A binder at this site faces a mixed chemical problem. Charged helical side chains lie beside partly nonpolar strands and polar loops, and covering any polar group costs it contact with water. The target is a two-component LuxR family transcriptional regulator from Pirellulaceae, and the binder is a nanobody, numbered sequentially along its chain. All structures and shifts in binding described here are computed, and none has been measured.

Target sequence: MNAQIQSIVYVVDDDDVVLRAVVRCLEQVGHHVVPFRSAEDFLDQYQDNHVGCLVLDLCLTGMNGHRLQEELRERDICIPILFMSGHASIQDATQSFRMGAVDFLEKPLDIECLKRRVAAAIEKDRSRRKKKRRLDEIGRLIDGLTDREREIMRLVVDGMATKKIAHQLDISPKTVEVHRSNITKRMCVESVAQLVGMVTEYRLANES

Starting nanobody: EVQLVESGGGLVQAGGSLRLSCVASGIDIKGKFMAWYRQPPGNERDWVATITGDFTLYADSVKGRFTVSRDNAKNTLYLQMNSLEPEDTATYYCWDAIRSIWGQGTLVTVSS

The predicted pose of the binder on its target:
């Protein structure tokens, strides 16, 4: 009946006792947990196709946790990372957060804290992936516009009045209104206000 | 097309043994994360065992009684279940986490 995987928690630690404890604890609350003994093994198998998070030991043999974080960033992989460390320094935590980690946990792990922090990280990833799917769809709709329609759309979103758009593009105001109607239809919105909201959301997400 | 097909389930008396098989097609399972889960009647799906490379890990309820293994030449995952108890009654599934693929399951019934 309910066979769909909602989320996956990846755990990387070279200590089997820690892996067993994390798997046991998180499976009991309904997470599917995939343990790895090394960062390299995780990278070989990971595919960025599920909502989830990465619980990552900072002090691994071979590729350490910060190096793995950097490698994921270089691959444009945005899975939320929760670090764990037995010897946390302020410098280690600061570097982790500057590189985009969502949390940093000190060993020995408080199991109830781990459950809450993992749940929060998963919801952050779920929201991020949902927003990305929406932005990708908006992008597809924009790509379906003619070059002229995109030009007019940008001016409308920037707040330019029909008369000024007509003057700037050397066309009639009536022609601008026809284009605005066609843009609204192609973008699958009911109003210019909805168009502005949709395109503003898209622009802000894609501009630095 | 990727497919996982479980077999080997059946009715067995408490204290007995069964060996489950999960044959994979369309994917090479060598070295990859694979897991066994089970769903007792009317209950949630529970984790049973994990294998990745030569690393194995078991739920506390089955540790010492169940053994997960794989035969790379046959592209098959196994679960050897010994000292079966009525609480082991469930539909057993193999799972490829990376592609989010489940088999159709095989029913194990352990009678008292």
């Amino acid at each position: 009946m309910n066979a769909q995987i909602q989320s996956i928690v990846y755990v990387v630690d070279d200590d089997d006792v820690v892996l067993r404890a994390v798997v046991r604890c998180l499976e009991q609350v309904g997470h599917h947990v995939v343990p790895f003994r090394s960062a390299e093994d995780f990278l070989d198998q990971y595919q960025d196709n599920h909502v989830g998070c990465l619980v990552l030991d900072l002090c691994l043999t071979g590729m350490n946790g910060h190096r793995l974080q950097e490698e994921l960033r270089e691959r444009d992989i945005c899975i939320p990372i929760l670090f764990m460390s037995g010897h946390a320094s302020i410098q280690d935590a600061t570097q982790s957060f500057r590189m985009g980690a969502v949390d940093f946990l000190e060993k020995p792990l408080d199991i109830e804290c781990l459950k809450r922090r993992v749940a929060a990280a998963i919801e952050k990833d779920r929201s991020r992936r949902k927003k990305k799917r929406r932005l990708d769809e908006i992008g597809r709709l924009i790509d379906g516009l003619t070059d002229r329609e995109r030009e007019i759309m940008r001016l409308v979103v920037d707040g330019m009045a029909t008369k000024k758009i007509a003057h700037q593009l050397d066309i009639s105001p009536k022609t601008v209104e026809v284009h605005r109607s066609n843009i609204t239809k192609r973008m699958c919105v009911e109003s210019v206000a909805q168009l502005v909201g949709m395109v503003t959301e898209y622009r802000l997400a894609n501009e630095s | 097309e990727v497919q996982l097909v479980e077999s080997g389930g059946g009715l067995v008396q408490a204290g007995g043994s069964l060996r489950l098989s999960c044959v994979a097609s369309g994917i090479d399972i060598k070295g990859k994360f694979m897991a066994w889960y089970r769903q007792p009647p009317g209950n949630e799906r529970d984790w049973v065992a994990t294998i990745t490379g030569d690393f194995t890990l078991y739920a506390d309820s089955v540790k010492g009684r169940f053994t997960v293994s794989r035969d790379n030449a046959k592209n098959t995952l196994y679960l050897q279940m010994n000292s079966l108890e009525p609480e082991d009654t469930a539909t057993y599934y193999c799972w490829d986490a990376i592609r989010s693929i489940w088999g159709q399951g095989t029913l194990v019934t352990v009678s008292s």

Each round alters the template, meaning the best design so far. The starting template has no reliably modelled position on the target.

## Round 1: Positions 55 and 100

Q: What happens when the binder has valine in place of Phe55 (CDR2) and histidine in place of Ser100 (CDR3)?

A: Predicted affinity falls. Neither design docks convincingly, so contacts cannot explain the difference, and the template stays.

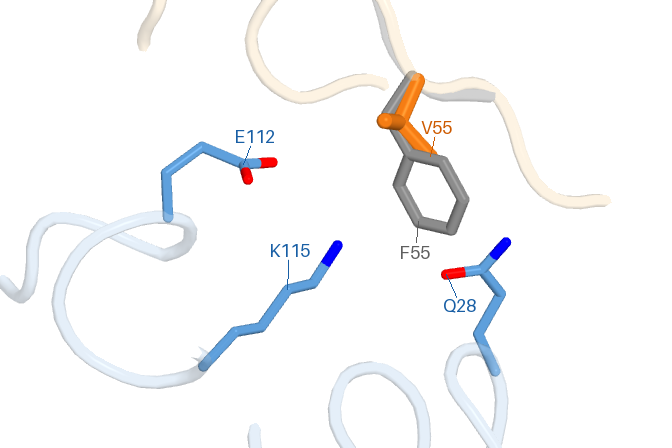
Valine in place of Phe55 near target Gln28, Glu112 and Lys115, with the old binder laid onto the new pose (old side chain gray, new orange, target residues blue). Here and below, any dashes link polar atoms that lie close in one sampled model; the discussion ignores those that don't recur across predictions.

## Round 2: Positions 32 and 33

Q: How does CDR1 fare with histidine in place of Lys32 and isoleucine in place of Phe33?

A: Predicted binding is weaker. The pair gives up a positive charge and a phenyl ring, but with the placement still uncertain, neither loss can be blamed.

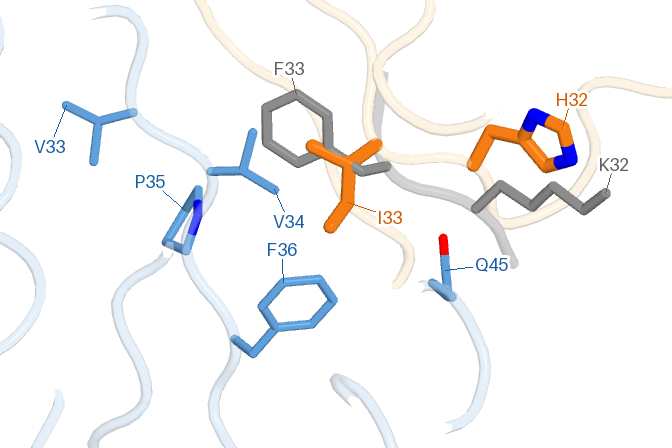
Histidine in place of Lys32 and isoleucine in place of Phe33, with target Val34, Pro35 and Gln45.

## Round 3: Positions 33 and 97

Q: What about glutamate in place of Phe33, with proline in place of Ala97 in CDR3?

A: These changes are predicted to diminish binding. Glutamate adds charge and proline restricts the backbone, though there is no dependable complex in which to judge either.

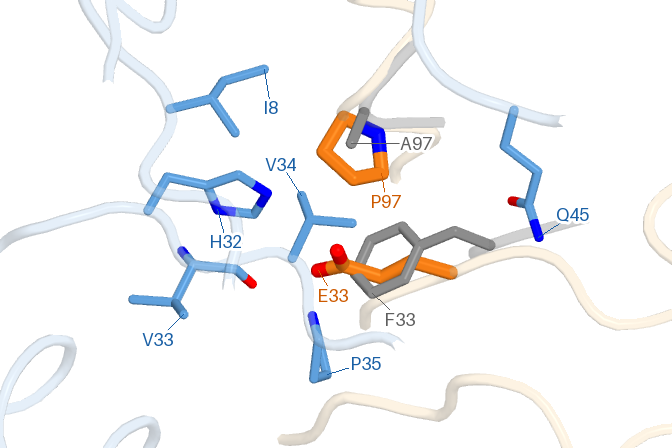
Glutamate in place of Phe33 and proline in place of Ala97, with target His32, Val34 and Pro35.

## Round 4: Position 98

Q: What does tyrosine in place of Ile98 do in CDR3?

A: Predicted affinity is lower. The larger, aromatic side chain leaves the binding arrangement unresolved, and the cause is unclear.

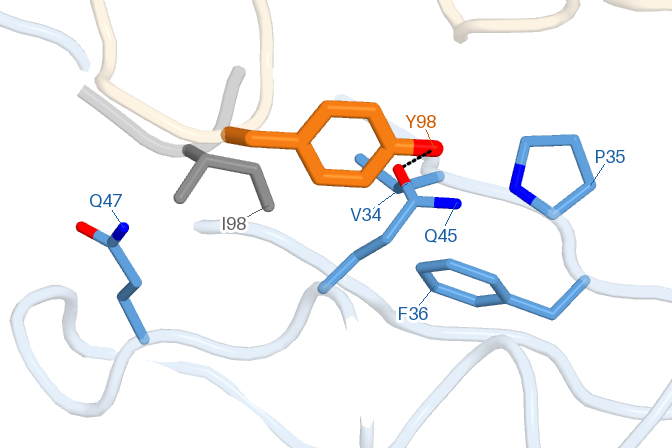
Tyrosine in place of Ile98, with target Phe36, Gln45 and Gln47.

## Round 5: Positions 57 and 98

Q: What follows from phenylalanine in place of Leu57 in CDR2 and leucine in place of Ile98?

A: Predicted binding weakens. Both positions remain nonpolar, and no trustworthy contacts emerge to say why. The starting design remains the template.

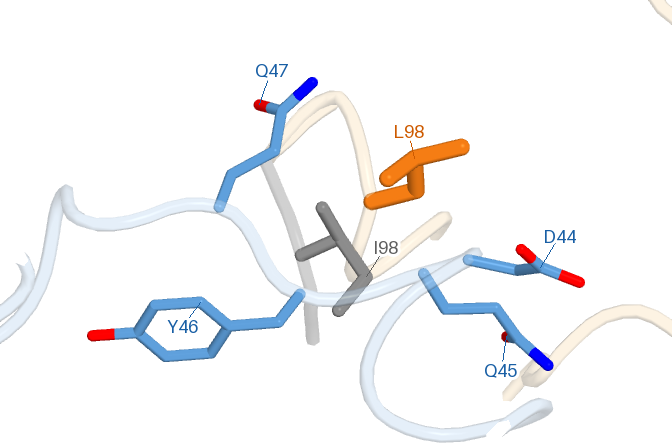
Leucine in place of Ile98, with target Asp44, Gln45 and Gln47.

## Round 6: Position 57

Q: What is the effect of aspartate in place of Leu57?

A: Predicted affinity rises sharply. The nanobody now takes a definite position, with its Asp57 resting against target Arg20 and forming salt bridges to Arg20 and Arg24. Pairing a carboxylate with these helical arginines plausibly settles the complex in this design. This becomes the template.

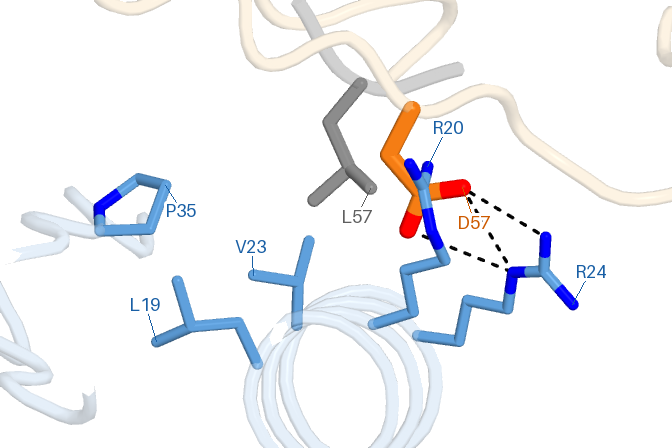
Aspartate in place of Leu57, with target Arg20, Val23 and Arg24.

## Round 7: Position 55

Q: How does the binder respond to tyrosine in place of Phe55?

A: Predicted binding is far weaker. The template's phenyl ring lies against target Asp16, Leu19, Arg20, Pro35 and Arg37, whereas the variant has no credible placement. Only a hydroxyl is added, suggesting that this spot lacks room for it or a partner to repay its burial. Phe55 stays.

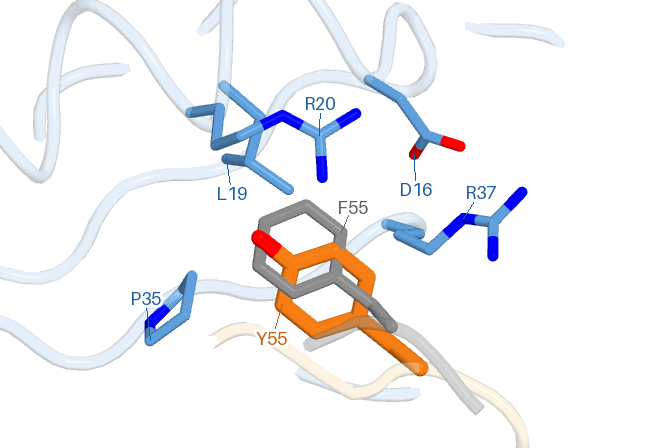
Tyrosine in place of Phe55, with target Asp16, Leu19, Arg20, Pro35 and Arg37.

## Round 8: Positions 34 and 52

Q: What comes of leucine in place of Met34 (CDR1) and serine in place of Thr52 (CDR2)?

A: The pair is predicted to boost binding. Thr52 only grazes target Pro35 and Phe36, while Ser52 sits against Pro35 and hydrogen bonds to its backbone. Shedding a methyl may let the hydroxyl approach more closely. Residue 34 has no lasting target contact in either form, but an indirect contribution cannot be excluded.

The gain comes despite losing binder Asp54's salt bridge to target Arg37, and the contacts of binder Ser100 and Trp102 with target His50 and His32, respectively. Both changes enter the template.

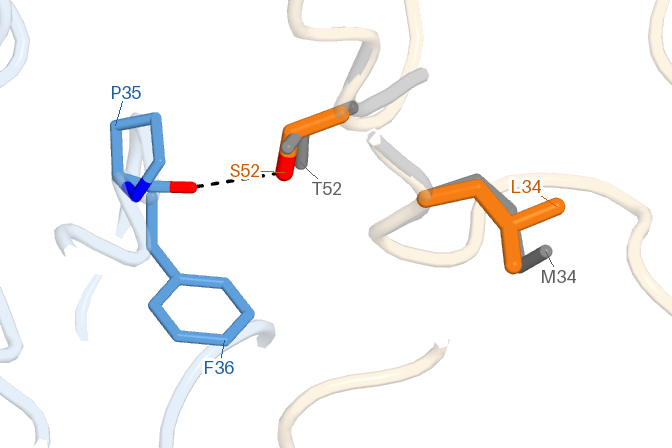
Serine in place of Thr52 and leucine in place of Met34, with target Pro35 and Phe36.

## Round 9: Position 98

Q: On this template, what does tyrosine in place of Ile98 do?

A: Predicted affinity is about the same. Ile98 touches target Gln45 and Gln47, while tyrosine keeps only Gln47. Binder Tyr37 gains contact with target Glu27, and binder Trp95 with target Ile8 and Val34, perhaps offsetting the loss. Ile98 is retained.

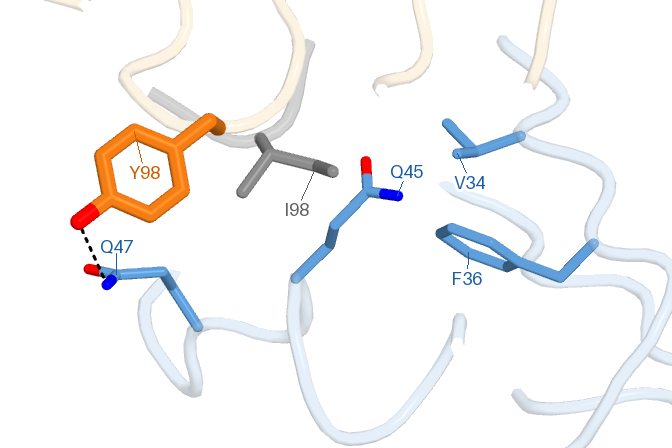
Tyrosine in place of Ile98, with target Val34, Phe36, Gln45 and Gln47.

## Round 10: Positions 33 and 57

Q: What happens with leucine in place of Phe33 and methionine in place of Asp57?

A: Predicted affinity falls steeply. In the template, Phe33 covers target Val34 and Pro35 and makes a backbone hydrogen bond to Gln45, while Asp57 forms a salt bridge with target Arg20. The variant cannot be placed reliably. Losing the ring, the charge or both could be responsible, and neither change is kept.

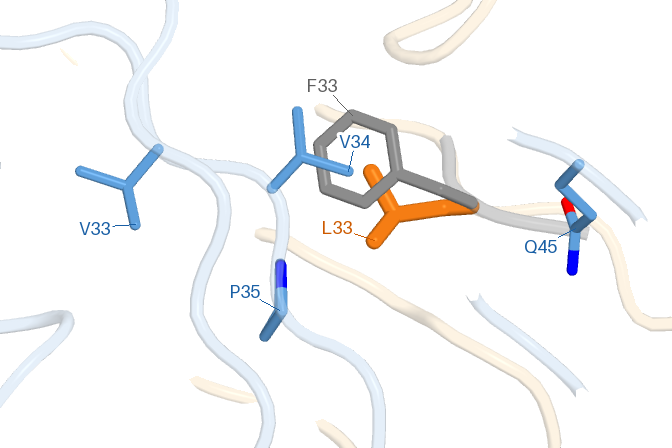
Leucine in place of Phe33, with target Val33, Val34, Pro35 and Gln45.

## Round 11: Positions 57 and 58

Q: How does CDR2 fare with leucine in place of Asp57 and threonine in place of Tyr58?

A: Predicted binding is stronger. The salt bridge to target Arg20 goes, but Leu57 nestles against Arg20, Val23 and Arg24. Arginine's hydrocarbon stem can offer a surface for leucine, just as its tip attracts aspartate. Thr58 makes a backbone hydrogen bond to target Arg24, where Tyr58 had no persistent contact.

Leu57 is also in the starting design, so its value apparently depends on its surroundings. Neither change can claim the gain alone, and both join the template.

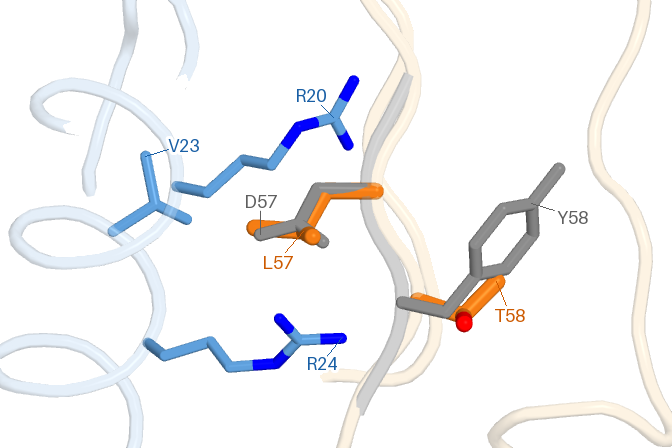
Leucine in place of Asp57 and threonine in place of Tyr58, with target Arg20, Val23 and Arg24.

## Round 12: Positions 55 and 100

Q: What about glutamate in place of Phe55 and leucine in place of Ser100?

A: Predicted affinity is much lower, and the complex becomes uncertain. The changes remove the ring lying on target Leu19, Arg20 and Pro35, and the hydroxyl bonded to target His50. A carboxylate probably suits that largely nonpolar patch poorly, though Leu100 may share the blame. The template stands.

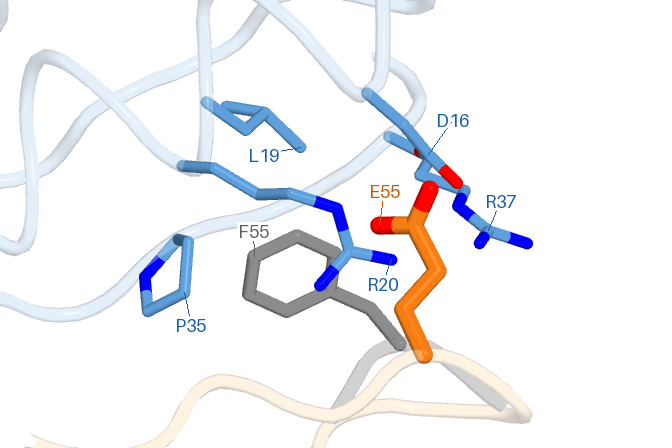
Glutamate in place of Phe55, with the variant laid onto the earlier design's pose near target Leu19, Arg20 and Pro35.

## Round 13: Positions 33 and 99

Q: What follows from tyrosine in place of Phe33 and lysine in place of Arg99 in CDR3?

A: Predicted binding hardly moves. Tyr33 preserves the contacts with target Val34 and Pro35 and the backbone bond to Gln45, so a hydroxyl seems tolerable here. Lys99, like arginine, just brushes target Gln47. Binder Trp95 loses contact with target His32, and the pair is not adopted.

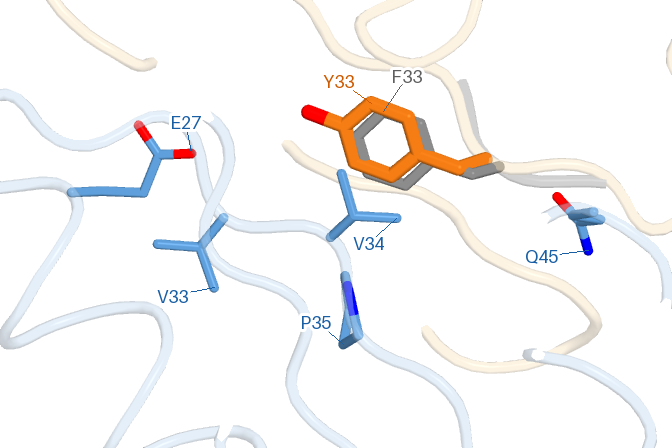
Tyrosine in place of Phe33, with target Val34, Pro35 and Gln45.

## Round 14: Positions 31 and 56

Q: What does tyrosine do in place of both Gly31 (CDR1) and Thr56 (CDR2)?

A: Predicted affinity holds roughly level. Residue 31 goes from skimming target Gln45 to a backbone hydrogen bond with it, and residue 56 keeps its backbone bond to target Arg20. Binder Trp95 also reaches target Ile8. Backbone bonds need no aromatic ring, which may explain why the added bulk earns little. The template is unchanged.

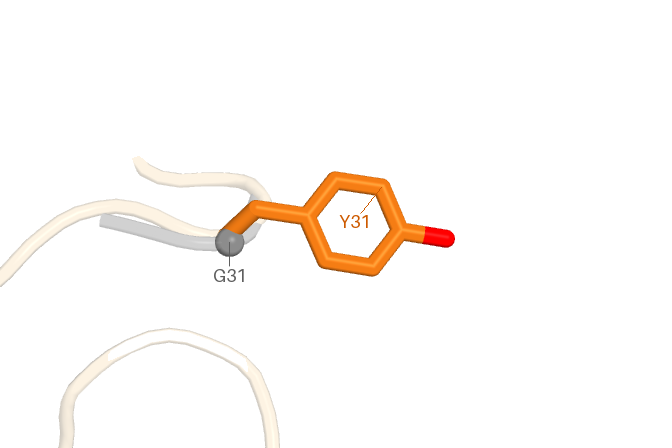
Tyrosine in place of Gly31, with no target residue close enough to be drawn.

## Round 15: Positions 57 and 100

Q: What comes of alanine in place of Leu57 and aspartate in place of Ser100?

A: Predicted binding is essentially unchanged. The shorter Ala57 still touches target Arg20 but loses Val23 and Arg24. Asp100 trades serine's hydrogen bond to target His50 for contact with Ile5 and His50, and binder Phe55 gains target Arg37. Gains and losses may cancel, and the template stays.

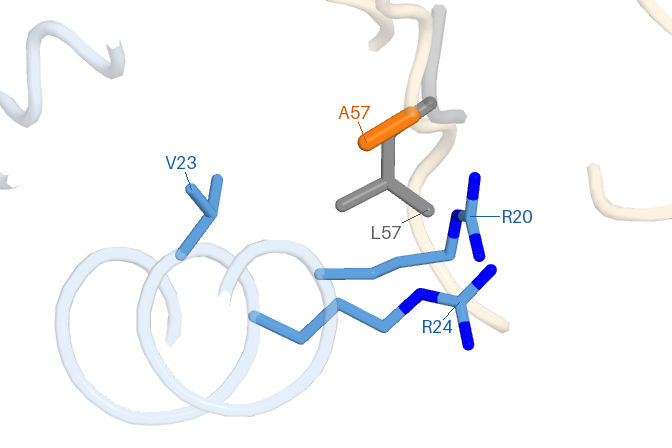
Alanine in place of Leu57, with target Arg20, Val23 and Arg24.

## The resulting design

The best design comes from round 11. It differs from the start by Leu34, Ser52 and Thr58, and has a well-defined modelled interface and far higher predicted affinity.

Final nanobody: EVQLVESGGGLVQAGGSLRLSCVASGIDIKGKFLAWYRQPPGNERDWVATISGDFTLTADSVKGRFTVSRDNAKNTLYLQMNSLEPEDTATYYCWDAIRSIWGQGTLVTVSS

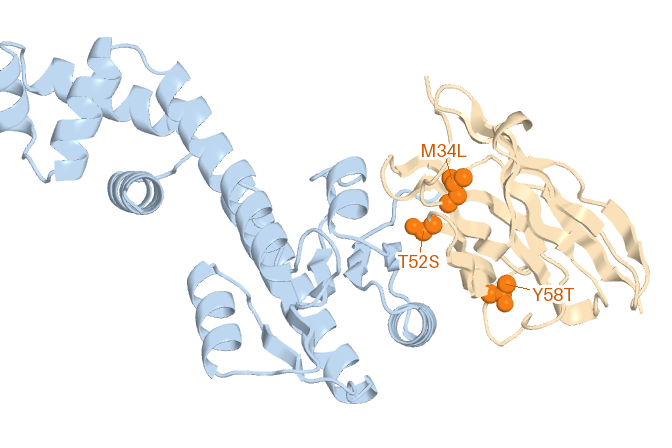
The whole final complex, with the target pale blue, the binder pale orange and side chains that differ from the start as orange spheres.

## What this target wants

The predictions favor nonpolar cover around target Pro35. Binder Phe55 spans target Leu19, Arg20 and Pro35, while an aromatic residue at binder position 33, phenylalanine or tyrosine, covers Val34 and Pro35. Between them, a small hydroxyl side chain at 52 reaches the Pro35 backbone.

Along the target helix, the favored design uses backbone hydrogen bonds from binder residues 56 and 58 to Arg20 and Arg24. Position 57 can serve through aspartate's charge or leucine's packing, depending on context.

Other binder residues complete the modelled interface, though no round varies them: Trp47 lies on the helix, Asp60 pairs with target Arg24, Tyr37 hydrogen bonds to target Glu27 and His32, and Trp95 and Trp102 meet target Ile5.

The predictions argue against replacing Phe55, even with tyrosine. They also discourage giving up the ring at 33, although that always comes with a second change. Extra bulk at 31, 56 or 98 brings no predicted benefit.